Design review of a nanobody against a Capnocytophaga lipocalin-like protein

The starting design was a nanobody modelled against the strands and loops of a lipocalin-like domain-containing protein from Capnocytophaga, which it met with CDR2, CDR3 and part of its framework. All structures here were computed, and every statement about binding is a prediction drawn from a modelled interface, not a measurement.

Target sequence: MKKIFLFVVALVGIISCSKSSDDKGNNGTENIDTQETTTYSPPDWIIGTWKGEYVSYVFEKDRFCVKPKIGLRNCSTTKGYAKGVVQKRIDANNYFIKMQLVENTTTVIGGTFRKISDTQIGWLNPNGEVEETYTKE

Starting nanobody: QWQLVESGGGLVQAGGSLRLSCTASGFTVSDATMGWYRQTAGNEREWVAFIYSGGNTYYADSVKGRFTISRDNAKNTVYLQMNSLKPEDTAVYYCAAARVIGERARNYWGQGTPVTVSS

Here is the predicted structure of the unmutated complex.
């Protein structure tokens, strides 16, 4: 059974959530999502450039980029190559993010990233195990 | 097993043309970012052109208007048409591929094909 990546287009701007409180002092370890969203909201621990064998993952404060060793950098804000992100702050040590790379296909890159240390993150396979590691530059 | 095989390099006089070919096996070129890099002695490889799986093409400033990247999906082959060649285009040209497998990037390189442009 194939998994079709659904590009969720929510017209949320028409119906706002009620504004209950102005929270101050949030950090990446306290911000946990109950569902996937399309607003890029990386935890602080993942900010930086993480080098792997074939690709570097680049988490900037305002965009997610993939820098393959072959090809141009692809960023979530680049017109024509990415259509934004789907992301979820799962818990203090796990961040889910995927970016669609090709306008006319369902090809995506990303997944769940786990904090291993201050200098390493892991990419999780579907069984929740670290399959690849990336080292902070 | 995934392989890239370049051909079509050689000696050409300045102002001439060459067409490089890169045939892929083990994957479909239309599912990958395909590209050409070149390297001169003592220098790092520099990118020349890319064609993305959706068909968009990109060129280094030094080759814009002279080089054209294209692909033939039926032959599983990517081409680099090099026109108006200059001595500074002399290099080893490498075919390169980046694919997404299991939502992760993977890279492949060819062995290279030398191009010499004589003045």
């Amino acid at each position: 059974m194939k998994k079709i990546f659904l590009f969720v287009v929510a017209l949320v701007g028409i119906i706002s959530c009620s504004k209950s409180s102005d929270d101050k002092g949030n950090n990446g370890t306290e911000n946990i999502d109950t569902q996937e969203t399309t607003t890029y909201s990386p935890p602080d621990w993942i900010i930086g450039t993480w080098k792997g064998e074939y690709v570097s993952y680049v988490f900037e404060k305002d965009r997610f980029c993939v820098k393959p060793k072959i090809g141009l950098r692809n960023c979530s804000t680049t017109k024509g190559y990415a259509k934004g992100v789907v992301q979820k702050r799962i818990d203090a040590n796990n961040y889910f993010i995927k970016m669609q790379l090709v306008e006319n296909t369902t090809t995506v890159i990303g997944g769940t990233f786990r904090k291993i240390s201050d200098t390493q993150i892991g990419w999780l396979n579907p069984n929740g195990e670290v399959e690849e590691t990336y080292t902070k530059e | 097993q995934w392989q890239l095989v370049e051909s079509g390099g050689g000696l050409v006089q300045a102002g001439g043309s060459l067409r490089l070919s890169c045939t892929a096996s083990g994957f479909t070129v239309s599912d990958a970012t395909m590209g050409w890099y070149r390297q001169t002695a003592g220098n790092e490889r520099e990118w020349v052109a890319f064609i993305y799986s959706g068909g968009n093409t990109y060129y280094a400033d030094s080759v814009k208007g002279r080089f054209t990247i294209s692909r033939d999906n039926a032959k599983n082959t990517v081409y680099l048409q090099m026109n108006s060649l200059k001595p500074e285009d002399t290099a080893v040209y490498y075919c390169a591929a980046a694919r997404v497998i299991g939502e992760r990037a993977r890279n492949y390189w060819g062995q290279g094909t030398p191009v010499t442009v004589s003045s």

Residues are numbered sequentially along each chain, not by an antibody scheme. One target loop presented Ile70 to the binder's Tyr37, Ala96, Ala98, Asn107 and Trp109, and Leu72 to the binder's Trp47, Phe50, Tyr52 and Tyr58. In CDR3, Glu103 formed a salt bridge with target Lys98 and a backbone-to-backbone hydrogen bond with target Gly110. The binder's Arg104 and Arg106 paired with an acidic patch on the target, Glu131 and Glu132. Each mutant was made from the current lead, initially this design, and compared with it.

The first mutant, V100I with E103Y, was predicted to bind more weakly. Binder Val100 had rested on target Thr107, and Glu103 on target Lys98 and Val108. Both mutations added bulk, and tyrosine could not keep the salt bridge, but the mutant could not be placed reliably, so the cause remained open.

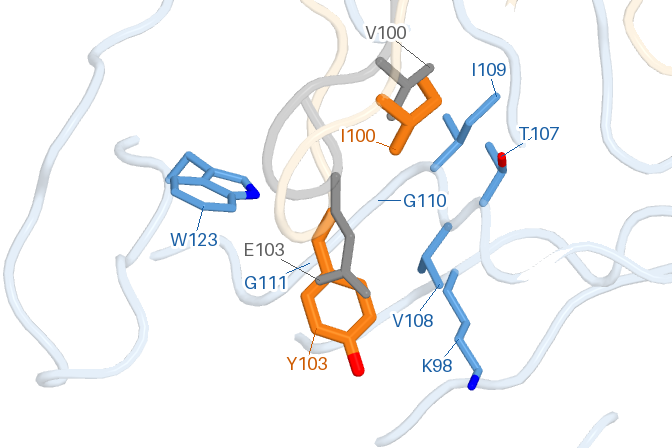
V100I and E103Y near target Lys98, Thr107 and Val108, with old side chains in gray, new ones in orange and target residues in blue. Here and below, any dashes link polar atoms that lie close in one sampled model; a bond that most other predictions lack is treated as absent in the text.

Y52L with Y58M, both in CDR2, gave a predicted gain and became the current lead. Binder Leu52 gave up the tyrosine's hydrogen bond to the backbone of target Leu72 and only grazed the target's Leu72 and Glu103. Binder Met58 lay against Leu72 as its predecessor had. Methionine is a reasonable partner for leucine, but these contacts did not explain the gain.

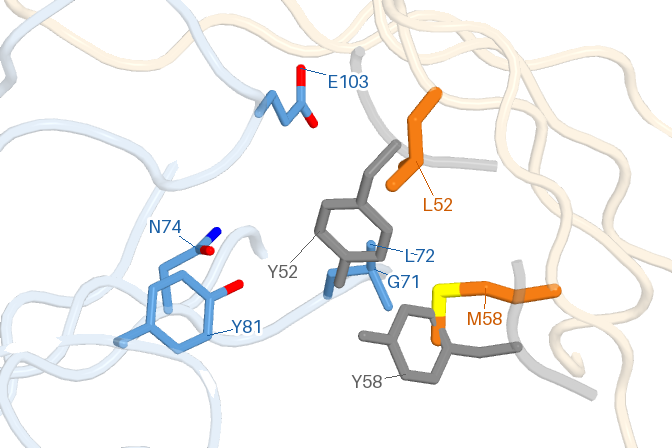
Y52L and Y58M beside target Gly71, Leu72 and Tyr81.

A98L with N107I was expected to hurt badly. In the current lead, Ala98 had no steady contact, while Asn107 hydrogen-bonded to the backbone of target Tyr54. An isoleucine side chain cannot make that bond, though without a trustworthy model of the complex the loss could not be assigned to either mutation.

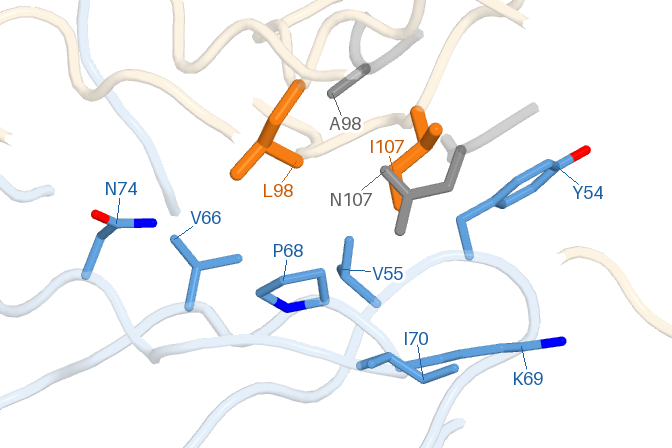
A98L and N107I near target Tyr54, Pro68 and Ile70.

Combining L52Y, M58V and E103Y produced a predicted loss. Binder Tyr52 recovered its bond to the backbone of target Leu72, and Val58 still touched that leucine. Binder Tyr103 kept the backbone bond to target Gly110 and lay on Val108 and Ile109 beside it, but lost the salt bridge to target Lys98. The ring may have suited that site poorly, or the shorter valine may have covered Leu72 less well.

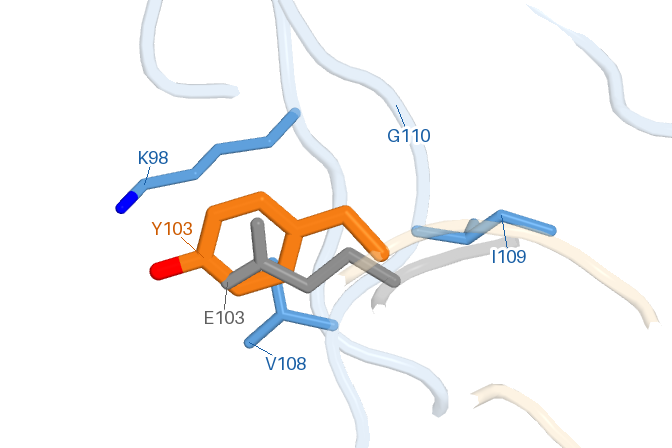
E103Y with target Lys98, Val108, Ile109 and Gly110.

G54N with N107I was predicted to destabilize the complex greatly. Binder Gly54 had made no lasting contact, so the only known interaction at stake was again the bond from Asn107 to the backbone of target Tyr54. The mutant's placement was too uncertain to show what replaced it.

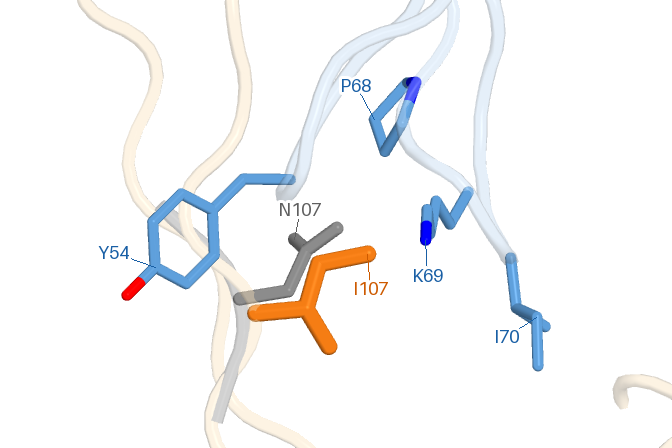
N107I laid onto the earlier design's pose, near target Tyr54, Lys69 and Ile70.

The mutant carrying L52W, M58N and E103Y was predicted to bind far more weakly. It put a large ring where binder Leu52 had only brushed the target, made a partner of target Leu72 polar, and removed the charge facing target Lys98. Any of these could have contributed, and no dependable structure emerged to separate them.

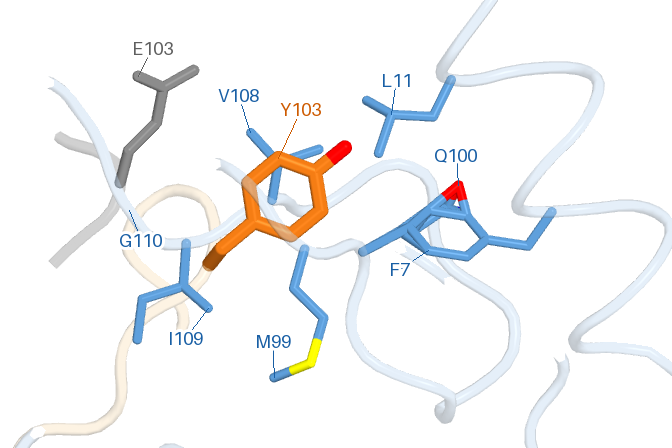
E103Y superimposed on the earlier design's pose, with target Val108, Ile109 and Gly110.

V100Y with E103N brought a large predicted loss. Tyrosine was much bulkier than the valine that had sat on target Thr107, and asparagine offered neither a charge for target Lys98 nor much nonpolar surface for target Val108. These were only possible reasons, since the mutant found no convincing position.

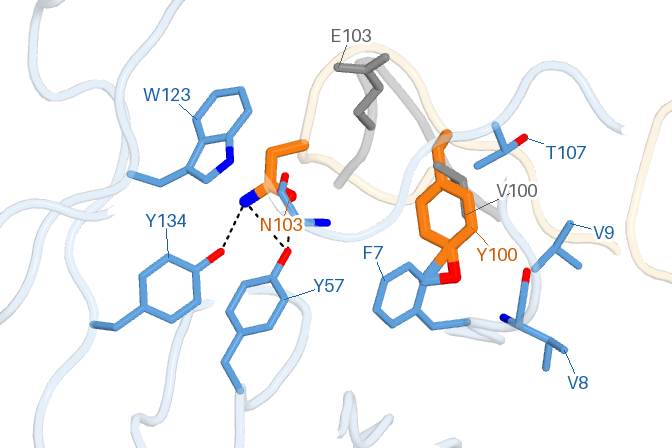
V100Y and E103N with target Thr107, Gly110 and Trp123.

R104K with R106I was expected to hurt severely. Binder Arg104 had lain on target Trp123 and paired with target Glu131 and Glu132, while binder Arg106 had touched target Tyr54 and also paired with Glu132. Lysine keeps the charge but lacks arginine's flat guanidinium group, and isoleucine has neither. Poorer pairing with the acidic patch was a plausible cause, although the new contacts could not be determined.

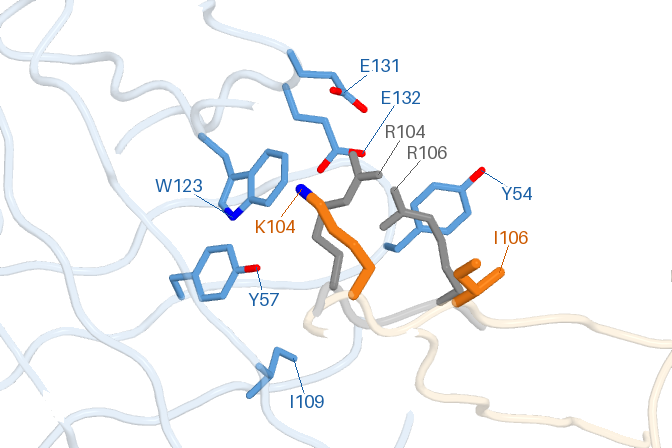
R104K and R106I laid onto the earlier design's pose, near target Tyr54, Trp123, Glu131 and Glu132.

G54N, A98L and E103L together were predicted to stabilize the complex, and all were carried forward. Binder Asn54 gained a hydrogen bond to the backbone of the target's Glu103, and binder Leu98 reached target Pro68 and Ile70. Binder Leu103 gave up the salt bridge but settled against target Val108, Ile109 and Gly110, keeping the backbone bond. The binder's Asn107 also gained a bond to the backbone of target Ile70. No mutation could take sole credit, but the charge at 103 was evidently dispensable here, perhaps because nonpolar packing compensated.

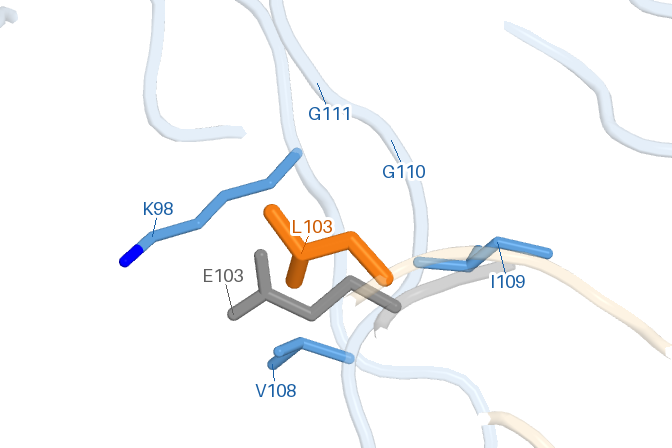
E103L among target Lys98, Val108, Ile109 and Gly110.

I101T with N107I was predicted to weaken binding sharply. Binder residue 101 had no steady contact before or after. Asn107 had touched target Tyr54 and Ile70 and hydrogen-bonded to the backbone of target Lys69 and Ile70, whereas Ile107 met only target Pro68. The nanobody shifted: its Arg45 reached Ile70, but its Phe50, Met58 and Ala96 lost touch with target Gly71, Leu72 and Ile70, respectively. The asparagine may have been steadying this lead on the loop.

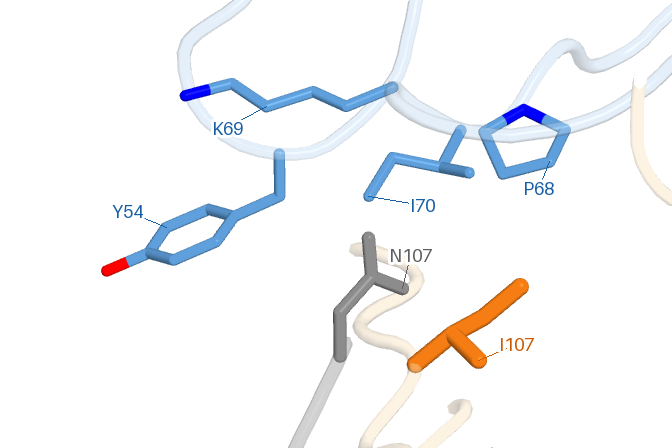
N107I beside target Tyr54, Pro68, Lys69 and Ile70.

L52K with A105P was a large predicted loss. Binder Leu52 had no steady contact by then, and Ala105 only skimmed target Tyr54, Val55 and Ile109, so the old contacts explained little. Proline may have distorted CDR3, or lysine may have brought charge too near nonpolar surface. The model was too uncertain to tell.

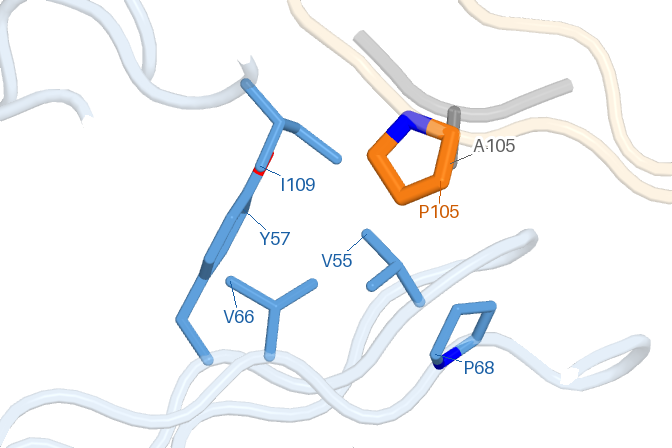
A105P placed on the earlier design's pose, near target Val55, Tyr57 and Ile109.

The mutant with L52Y, M58Y, G102N and N107I was predicted to bind more tightly and became the current lead. Binder Tyr52 again bonded to the backbone of target Leu72 and also touched target Val102, while Tyr58 lay on Leu72. Binder Asn102 only grazed target Trp123, as glycine had. This time Ile107 fitted against target Tyr54, Lys69 and Ile70, and binder Leu103 added contacts with target Phe96 and Lys98. Since N107I had previously accompanied large losses, its effect seemed to depend on context. The restored tyrosines may have held the loop well enough to make the asparagine's bonds unnecessary.

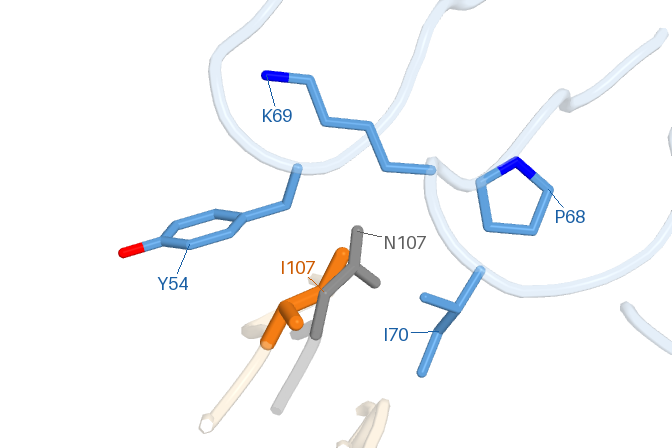
N107I with target Tyr54, Pro68, Lys69 and Ile70.

A105V with I107S was expected to help, and both mutations were kept. Binder Val105 packed against target Tyr54, Val55 and Ile109, which alanine had scarcely reached, while the smaller Ser107 retained contact only with target Ile70. Binder Leu103 lost its contacts with target Phe96 and Lys98 and its backbone bond to target Gly110. Better filling of the nonpolar patch may have outweighed those losses, but the valine was not tested alone.

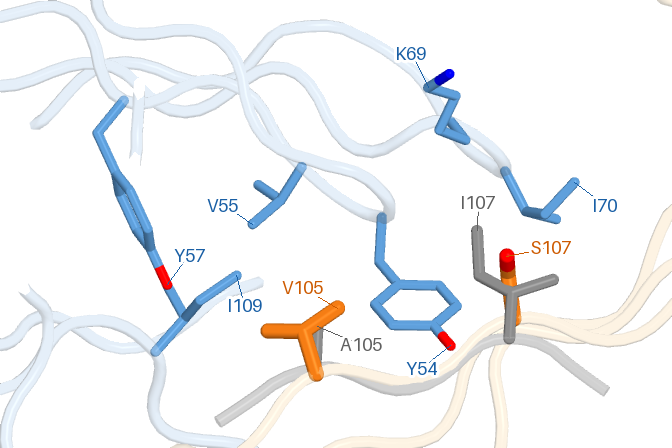
A105V and I107S near target Tyr54, Val55, Ile70 and Ile109.

L98V, L103Y and R104W were predicted to destabilize the complex strongly. They shortened the side chain on target Pro68 and Ile70, put a ring in place of the leucine on target Val108 and Ile109, and removed the charge paired with target Glu131. With no reliable arrangement of the mutant, their shares of the loss were unknown.

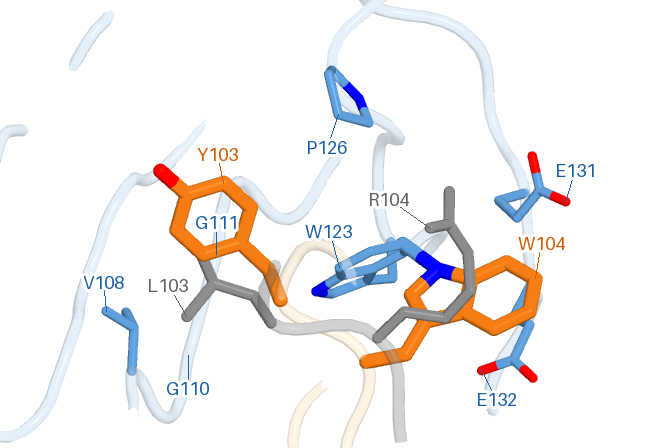
L103Y and R104W with target Val108, Trp123 and Glu131.

L98I with R104L was predicted to bind much more weakly. Isoleucine moved the branch point of the side chain that met target Pro68 and Ile70. Leucine at 104 might still have touched target Trp123 but could not form the salt bridge to target Glu131. The lost arginine was a reasonable suspect, though the complex could not be modelled with confidence.

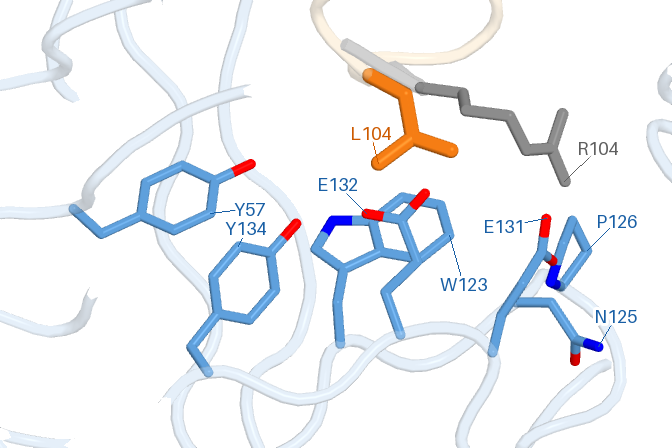
R104L near target Trp123, Glu131 and Glu132.

The best design was therefore the lead that emerged from A105V and I107S, and it was predicted to bind far more tightly than the start, with a confidently modelled interface. It carried G54N, A98L, G102N, E103L, A105V and N107S, and positions 52 and 58 had returned to tyrosine.

Final nanobody: QWQLVESGGGLVQAGGSLRLSCTASGFTVSDATMGWYRQTAGNEREWVAFIYSNGNTYYADSVKGRFTISRDNAKNTVYLQMNSLKPEDTAVYYCAALRVINLRVRSYWGQGTPVTVSS

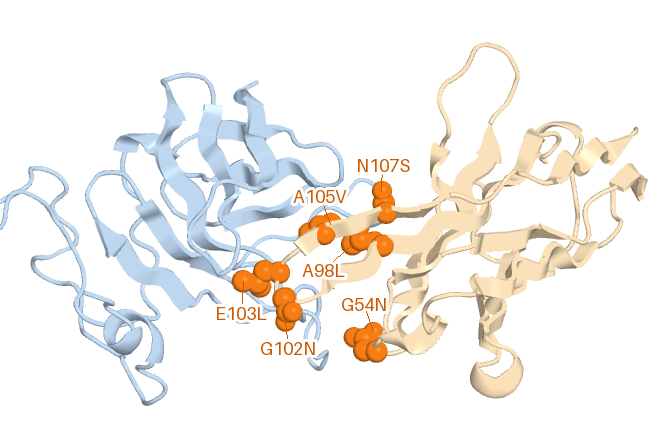
The final complex, with the target in pale blue, the binder in pale orange and side chains that differ from the start as orange spheres.

The predictions favored a binder that enclosed the target's Ile70 and Leu72 with aromatic and aliphatic side chains: Tyr37, Phe50, Ala96, Leu98 and Trp109 around the former, and Trp47, Phe50 and Tyr58 around the latter. Hydrogen bonds edged that packing, from binder Tyr37, Tyr52 and Asn54 to the target backbone and from Ser53 to target Thr105. In CDR3 they favored moderately sized nonpolar residues, with Val100 on target Thr107, Leu103 along target Val108 to Gly110, and Val105 on target Tyr54, Val55 and Ile109. They also favored arginines at 104 and 106, facing target Glu131 and Glu132. Binder position 107 accepted asparagine or serine, while isoleucine featured in a gain only alongside Tyr52, Tyr58 and Asn102.

The predictions argued against replacing the arginines, enlarging Val100, or placing tyrosine or asparagine at 103, proline at 105, tryptophan or lysine at 52, or a beta-branched residue at 98. Every mutant carried several mutations, so these cautions rest on combinations, and a mutation seen in one predicted loss could still belong to a gain with different partners.